# Mutating a nanobody against a Nocardia MmcQ/YjbR family protein

The target is an MmcQ/YjbR family DNA-binding protein from Nocardia.

Target sequence, possibly a single domain: MPIFKVAGKLFLTLPEEETSMAVRCPIVDRDELVLAEPAKFWIADHEANNPWVRVRLAALDDREELTAIVTDSWRLAAPRALLEDAGS

Starting nanobody, numbered sequentially like the target: EVQLQASGGGLVQAGGSLRLSCAASGSIGSIVIAAWYRQSPGKERELVAKSVARRTTYADSVKGRFTISNDAAKNTVDLQMNSLKPEDTAVYYCNARFVYIDDDGIEREDVWGQGTQVTVSS

The two are predicted to dock like this:
Amino acid sequence: MPIFKVAGKLFLTLPEEETSMAVRCPIVDRDELVLAEPAKFWIADHEANNPWVRVRLAALDDREELTAIVTDSWRLAAPRALLEDAGS
Amino acid sequence: EVQLQASGGGLVQAGGSLRLSCAASGSIGSIVIAAWYRQSPGKERELVAKSVARRTTYADSVKGRFTISNDAAKNTVDLQMNSLKPEDTAVYYCNARFVYIDDDGIEREDVWGQGTQVTVSS
């Protein structure tokens, strides 16, 4: 299973078959995403109390949506110093 | 029963700004997805901006120039358009998903507003 880290913190995993991904997402935002778009987002049972959301890749509208989701997760995992450098 | 009314279009010179607004009426629910689309003559409707939770997504052609926002108190969805170009000329449509609770559980309704024309002259 592919995993992706920034500064040693996991921000993206791709399950076997790569039809979905797991990304960091604050629990409040995650719950709102699942409420709004249950076809795209779901919560794995073992992650109910963790700030992660599952994403069905085929349900995404386009590459821009995918990029935004992954970028948001990366920013949550990245240390502040790296965010200041990347934002410039 | 729920309707979206779009306003704020018009004629503007290149480099100018416009703010589109889309107001919900008859709403018994909450907006959980807000979006703006546009359509130029002879082309397919394209997504311009979308907001879900705190996440916003923009078409590459408008990034850095357009900003989508929601006002929960006014139940409106706005699109601030800056640094307008002639290629932004189109009919703009707002779209929203409403969520409400009834006897059968959580219900979701997708609603489109009427188009508003934006024309950018050079």
């Amino acid at each position: 299973m592919p995993i992706f880290k920034v500064a040693g913190k996991l921000f993206l995993t791709l399950p076997e078959e790569e039809t979905s991904m797991a990304v960091r997402c604050p629990i409040v935002d995650r719950d709102e995403l699942v409420l709004a778009e249950p076809a795209k987002f779901w919560i794995a049972d073992h992650e109910a109390n963790n700030p992660w959301v599952r994403v069905r890749l085929a349900a995404l509208d386009d590459r821009e949506e995918l990029t935004a989701i992954v970028t948001d997760s990366w920013r949550l995992a990245a240390p502040r110093a790296l965010l200041e450098d990347a934002g410039s | 029963e729920v309707q979206l009314q779009a306003s704020g279009g018009g004629l503007v010179q290149a480099g100018g700004s416009l703010r589109l607004s889309c107001a919900a009426s008859g709403s018994i629910g909450s907006i959980v997805i807000a979006a703006w689309y546009r359509q130029s003559p002879g082309k397919e409707r394209e997504l311009v901006a979308k907001s879900v939770a705190r996440r916003t997504t923009y078409a590459d052609s408008v990034k850095g120039r357009f900003t989508i926002s929601n006002d929960a108190a006014k139940n409106t969805v706005d699109l601030q358009m800056n640094s307008l170009k002639p290629e932004d000329t189109a009919v703009y449509y707002c779209n929203a998903r409403f969520v409400y609770i009834d006897d059968d559980g959580i219900e979701r309704e997708d609603v489109w507003g009427q188009g508003t024309q934006v024309t950018v002259s050079s």

All structures and outcomes here are computed predictions, not experimental measurements.

## Trial 1: V52->L

Binder V52, in CDR2, packs against target L33. What does the longer leucine do here?

Result: The variant ranks lower than the starting design, which remains the parent. It has no reliable pose, so the cause is unclear.

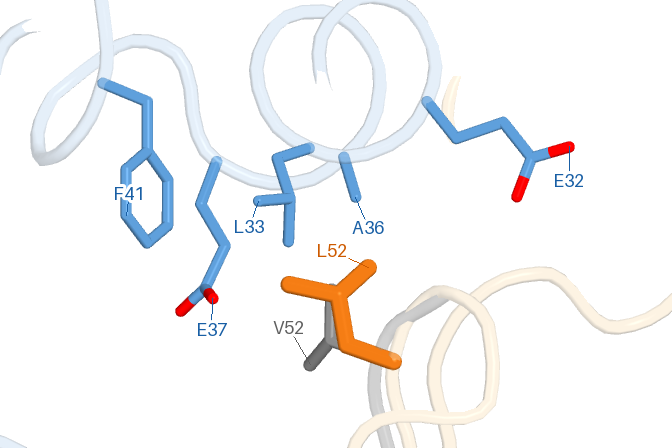
V52->L overlaid on the parent's pose near target L33 and E37, with the old side chain gray, the new one orange and target residues blue. These views use one predicted model apiece and draw its polar contacts as dashes; the discussion ignores those that don't recur across predictions.

## Trial 2: Y58->S/V99->D

Binder Y58 (CDR2) only grazes target E64, while binder V99 (CDR3) rests on target L35. How do small polar replacements fare?

Result: Predicted binding is weaker, and the pose is uncertain. A charge against leucine is plausibly unfavorable, but either mutation could be responsible.

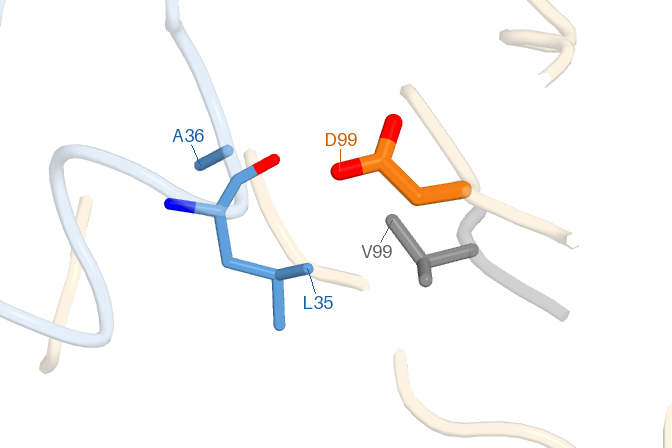
V99->D overlaid on the parent's pose beside target L35 and A36.

## Trial 3: Y100->D

Binder Y100, in CDR3, makes no consistent contact with the target. What happens with aspartate in its place?

Result: The variant is predicted to bind worse and cannot be placed confidently. Contacts do not explain this; tyrosine may support the loop's shape, or the acidic target may repel the added charge.

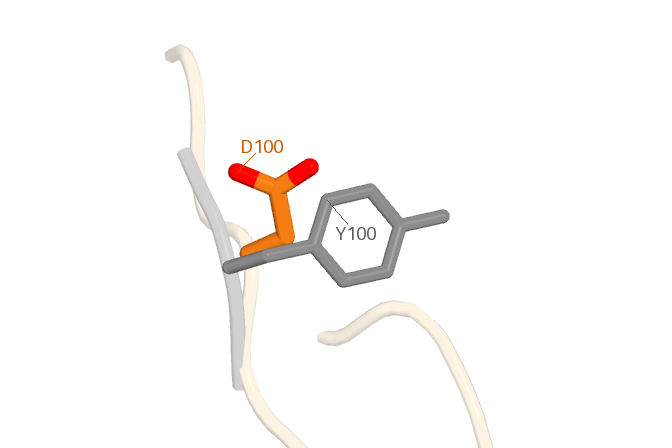
Y100->D overlaid on the parent's pose, with no target residue near enough to draw.

## Trial 4: R54->K/Y58->W

In CDR2, binder R54 forms a salt bridge with target D29, and binder Y58 brushes target E64. What follows from swapping each for a chemical relative?

Result: Predicted binding is essentially unchanged, and the parent stays. Lysine keeps the bridge and tryptophan remains peripheral, suggesting that either positive side chain can serve at 54.

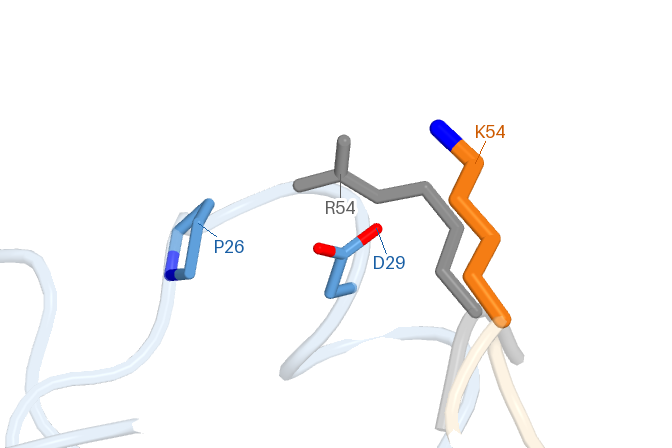
R54->K with target P26 and D29.

## Trial 5: I33->F

Binder I33, in CDR1, lies against target A36 and E37. How does an aromatic ring compare?

Result: The mutation is predicted to destabilize the complex. No dependable pose emerges, but the rigid ring may be too bulky where the target's helix ends.

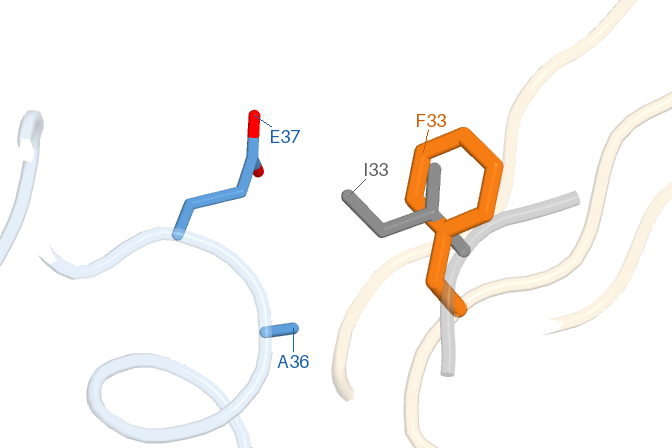
I33->F with target A36 and E37.

## Trial 6: R97->K

Binder R97, in CDR3, hydrogen-bonds to the backbone of target A36. What is the effect of lysine, which has the same charge?

Result: Predicted binding is reduced, with no trustworthy pose. Charge alone seems insufficient; arginine's reach and flat, hydrogen-donating tip may be needed to meet the backbone.

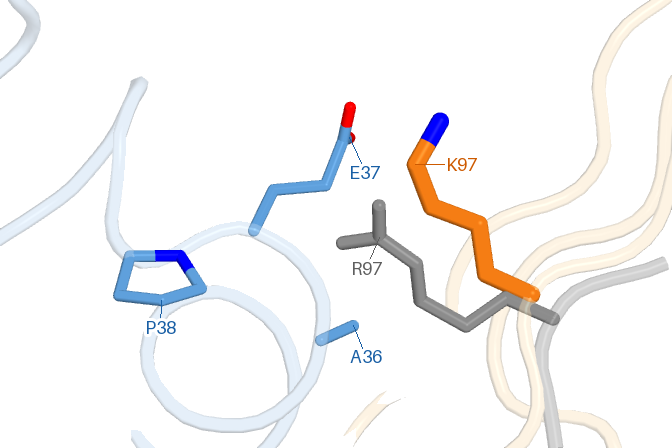
R97->K with target A36, E37 and P38.

## Trial 7: S30->R

Binder S30, in CDR1, has no lasting contact with the target. What does a long, positive side chain do there?

Result: Predicted binding is stronger, and this variant becomes the parent. R30 forms a salt bridge with target E32, and binder A53 now packs against E32 too. Arginine probably helps by reaching an acidic group that serine is too short to engage.

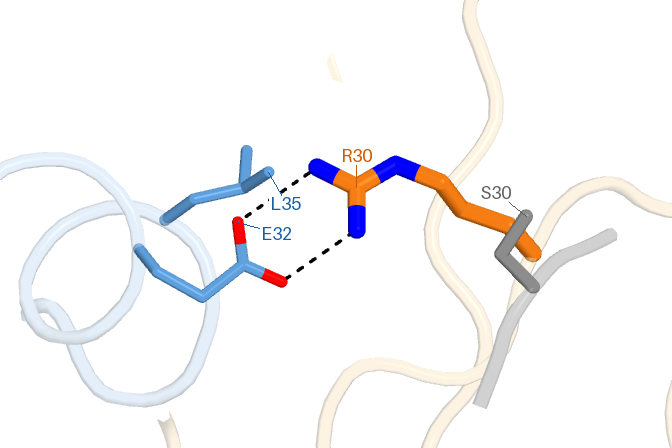
S30->R with target E32 and L35.

## Trial 8: A53->F/R55->W

In CDR2, binder A53 nestles against target D29, E32 and L33, and binder R55 pairs with target D72. How do large aromatics fare at both positions?

Result: The variant ranks far lower and lacks a credible pose. Phenylalanine may not fit where alanine sits so close to the helix, although tryptophan's share cannot be separated.

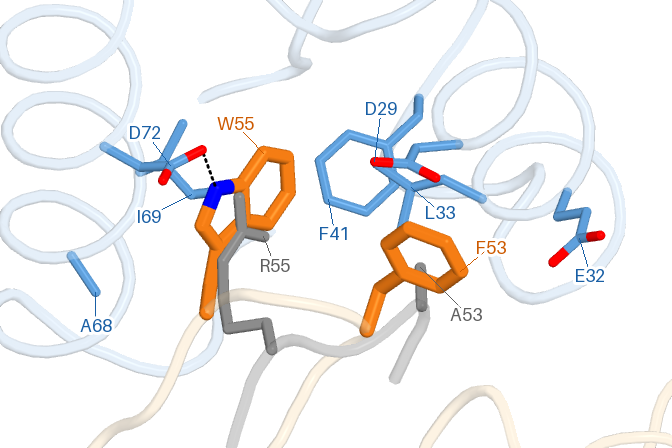
A53->F/R55->W with target residues including D29, E32, L33 and D72.

## Trial 9: R97->H/R108->K

Binder R97 hydrogen-bonds to the backbone of target A36. Binder R108, also in CDR3, does the same at target L35 and packs on target P38. What happens when both are shortened?

Result: Predicted binding is much weaker, and the pose is unresolved. Shorter side chains may miss the backbone, though neither mutation can be blamed individually.

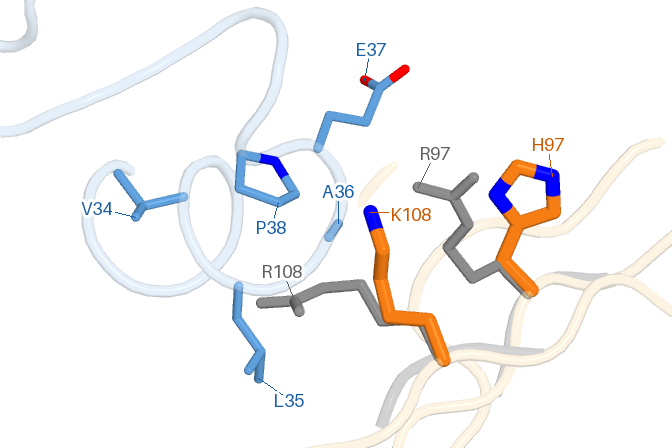
R97->H/R108->K overlaid on the parent's pose near target L35, A36 and P38.

## Trial 10: I106->E

Binder I106, in CDR3, packs against target L35. How does glutamate behave here?

Result: It is predicted to destabilize the complex greatly, leaving no reliable pose. The likely cost is trading a hydrophobic contact for a negative charge beside leucine, on an already acidic surface.

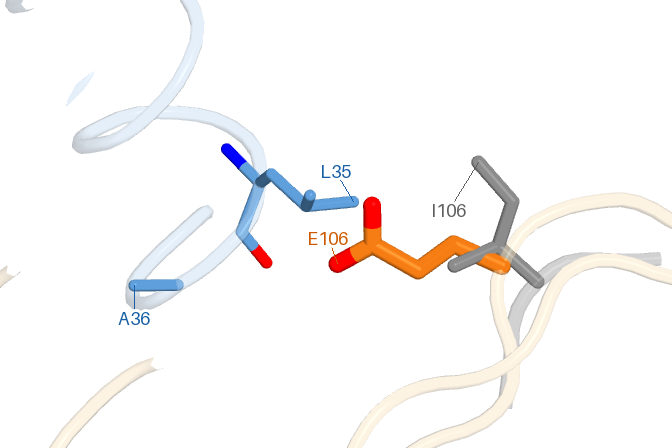
I106->E overlaid on the parent's pose beside target L35 and A36.

## Trial 11: R108->F

Binder R108 both hydrogen-bonds to the backbone of target L35 and leans on target P38. What does a nonpolar ring make of this site?

Result: The variant is predicted to bind far worse, and its placement is uncertain. Phenylalanine could pack on proline, but it lacks arginine's charge, flexibility and hydrogen-bond donors, any of which may matter.

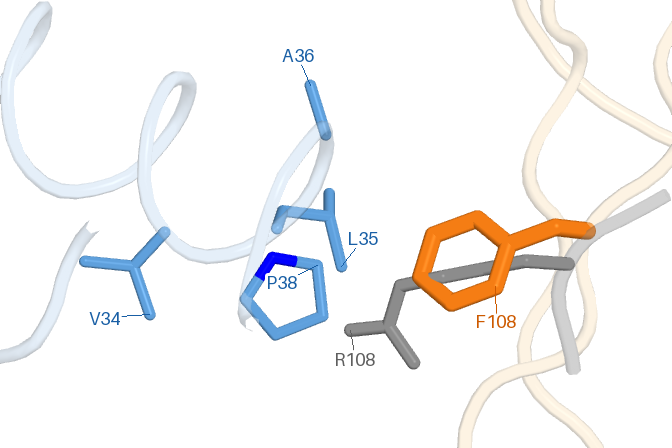
R108->F with target V34, L35, A36 and P38.

## Trial 12: I28->T/V52->L

Binder I28, in CDR1, has no regular target contact, and binder V52 touches target L33. How does this pair fare in the parent carrying R30?

Result: The variant ranks higher, and both mutations are carried forward. L52 packs on target L33 and E37, T28 stays out of contact, and binder K50 loses its salt bridge to target D61. Leucine may fill the space better, yet alone it ranked lower in trial 1. The gain could therefore come from T28, or from leucine in the company of T28 or R30.

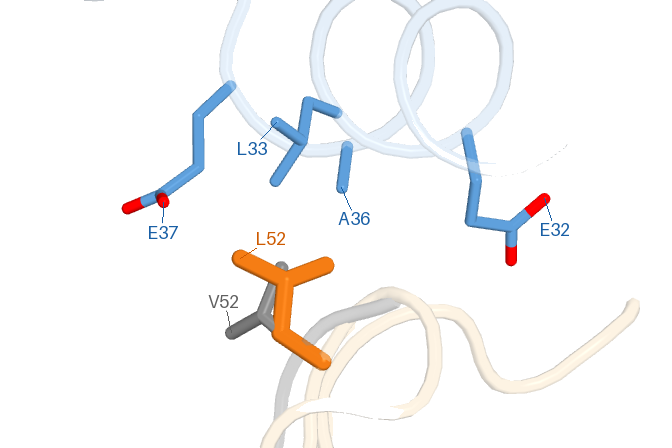
V52->L with target E32, L33, A36 and E37.

## Trial 13: L52->Y/A53->V

Binder L52 touches target L33 and E37, while binder A53 meets target D29, E32 and L33. What comes of enlarging both?

Result: Predicted binding is sharply reduced. Both residues keep their partners, Y52 adds a hydrogen bond to target E37, and binder K50 regains target D61. However, binder V32 loses touch with target L35, and binder D60 approaches the like-charged target E64. Crowding may shift the nanobody, but the contacts do not clearly explain so large a drop.

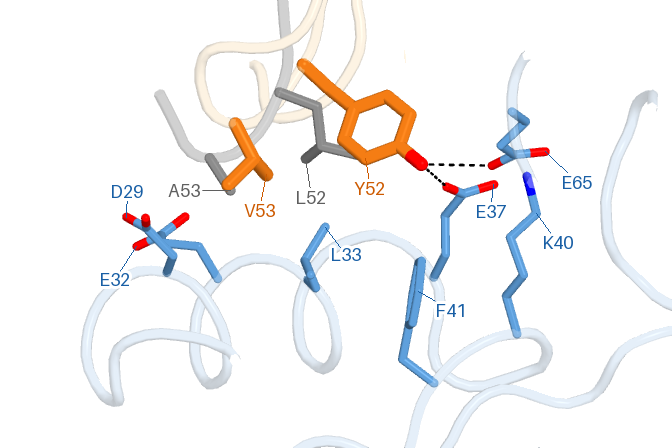
L52->Y/A53->V with target residues including D29, E32, L33 and E37.

## Trial 14: R108->Y

Binder R108 engages the backbone of target L35 and the ring of target P38. How does an aromatic with a hydroxyl compare?

Result: The variant ranks far below the parent. Tyrosine keeps both interactions, though binder A53 loses target D29 and binder D60 nears target E64. Since the hydrogen bond survives, arginine's charge or shape probably matters too, consistent with trial 11.

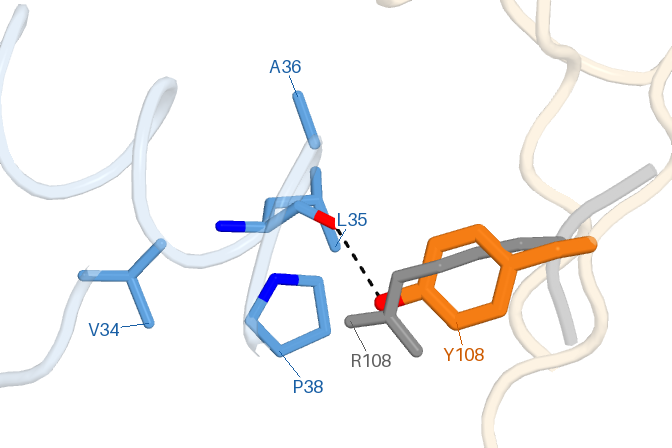
R108->Y with target V34, L35, A36 and P38.

## Trial 15: R55->Y

Binder R55 forms a salt bridge with target D72. What does exchanging it for tyrosine do?

Result: Predicted binding is improved, making this the new parent. Y55 packs against target L33, F41, I69 and D72. Binder L52 also reaches target F41, and binder K50 bridges to target D61 and E65, while binder V32 and A53 lose target L35 and D29, respectively. Covering this largely hydrophobic patch apparently outweighs the lost charge pair.

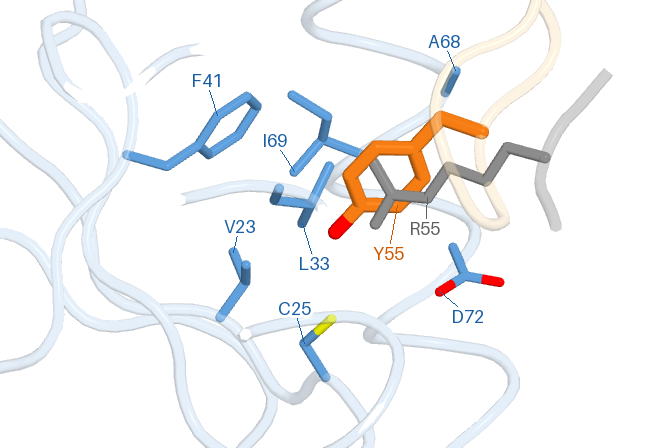
R55->Y with target residues including L33, F41, I69 and D72.

## Trial 16: V99->G

Binder V99 sits against target L35. What is the effect of removing its side chain?

Result: Predicted binding is far weaker, with no convincing pose. Glycine offers little to pack against leucine and may loosen CDR3. Together with trial 2, this suggests that the position needs hydrophobic bulk.

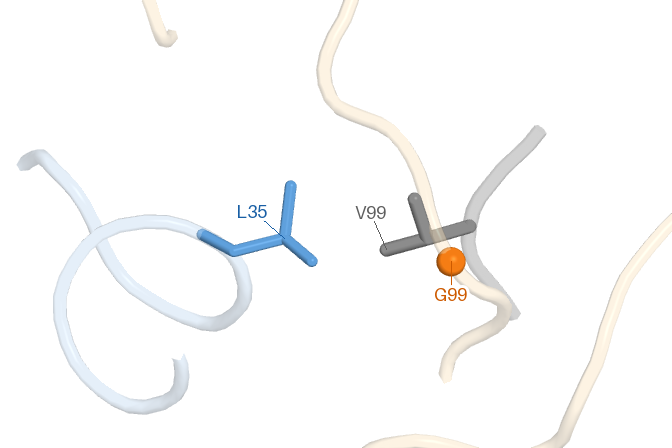
V99->G overlaid on the parent's pose beside target L35.

## Trial 17: V32->M/Y55->I

Binder V32, in CDR1, touches target A36, and binder Y55 spans target L33, F41, I69 and D72. How do methionine and isoleucine compare?

Result: The variant ranks much lower, so the parent stays. M32 extends to target E32 and L35, but I55 keeps only target I69 and D72. Binder L52 trades target F41 for A36 and E37, and binder A53 trades target E32 for D29. Uncovering F41 is a plausible cause, though methionine may contribute.

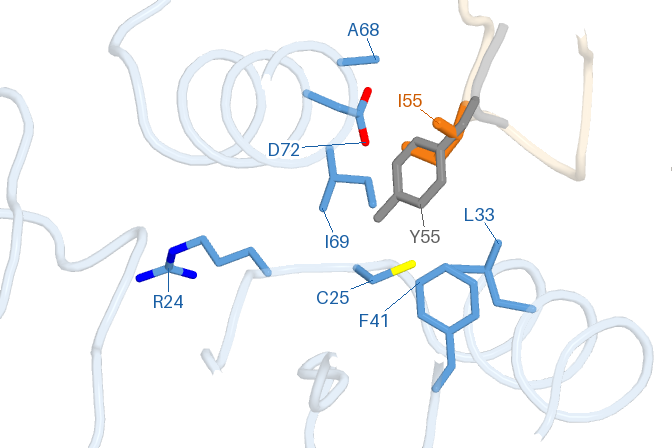
Y55->I with target residues including L33, F41, I69 and D72.

## What this target wants from a binder

The best design comes from trial 15 and carries I28->T/S30->R/V52->L/R55->Y. It ranks far higher than the start, with moderate confidence in its predicted interface.

Final sequence: EVQLQASGGGLVQAGGSLRLSCAASGSTGRIVIAAWYRQSPGKERELVAKSLARYTTYADSVKGRFTISNDAAKNTVDLQMNSLKPEDTAVYYCNARFVYIDDDGIEREDVWGQGTQVTVSS

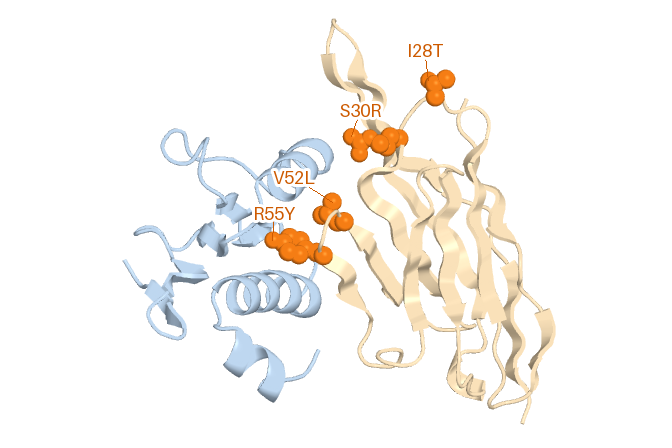
The final complex, with the target pale blue, the binder pale orange and the mutated side chains as orange spheres.

The predictions favor hydrophobic packing bordered by positive charge. Binder V99 and I106, joined by I101, cover target L35, while binder I33 fits against target A36 and E37. Binder Y55 covers target L33, F41 and I69, assisted by L52, whose benefit appears only alongside other mutations. Binder position 53 seems best kept small.

The target's acidic residues favor basic partners: binder R30 for E32, R54 for D29 and D72, and K50 for E37, D61 and E65. Arginine is preferred at binder positions 97 and 108, which meet the backbone of target A36 and L35.

The predictions argue against acidic substitutions in CDR3, glycine at binder position 99, aromatics at 33 or 108, and enlarging 52 and 53 together. An added hydrogen bond or extra packing does not by itself improve predicted binding.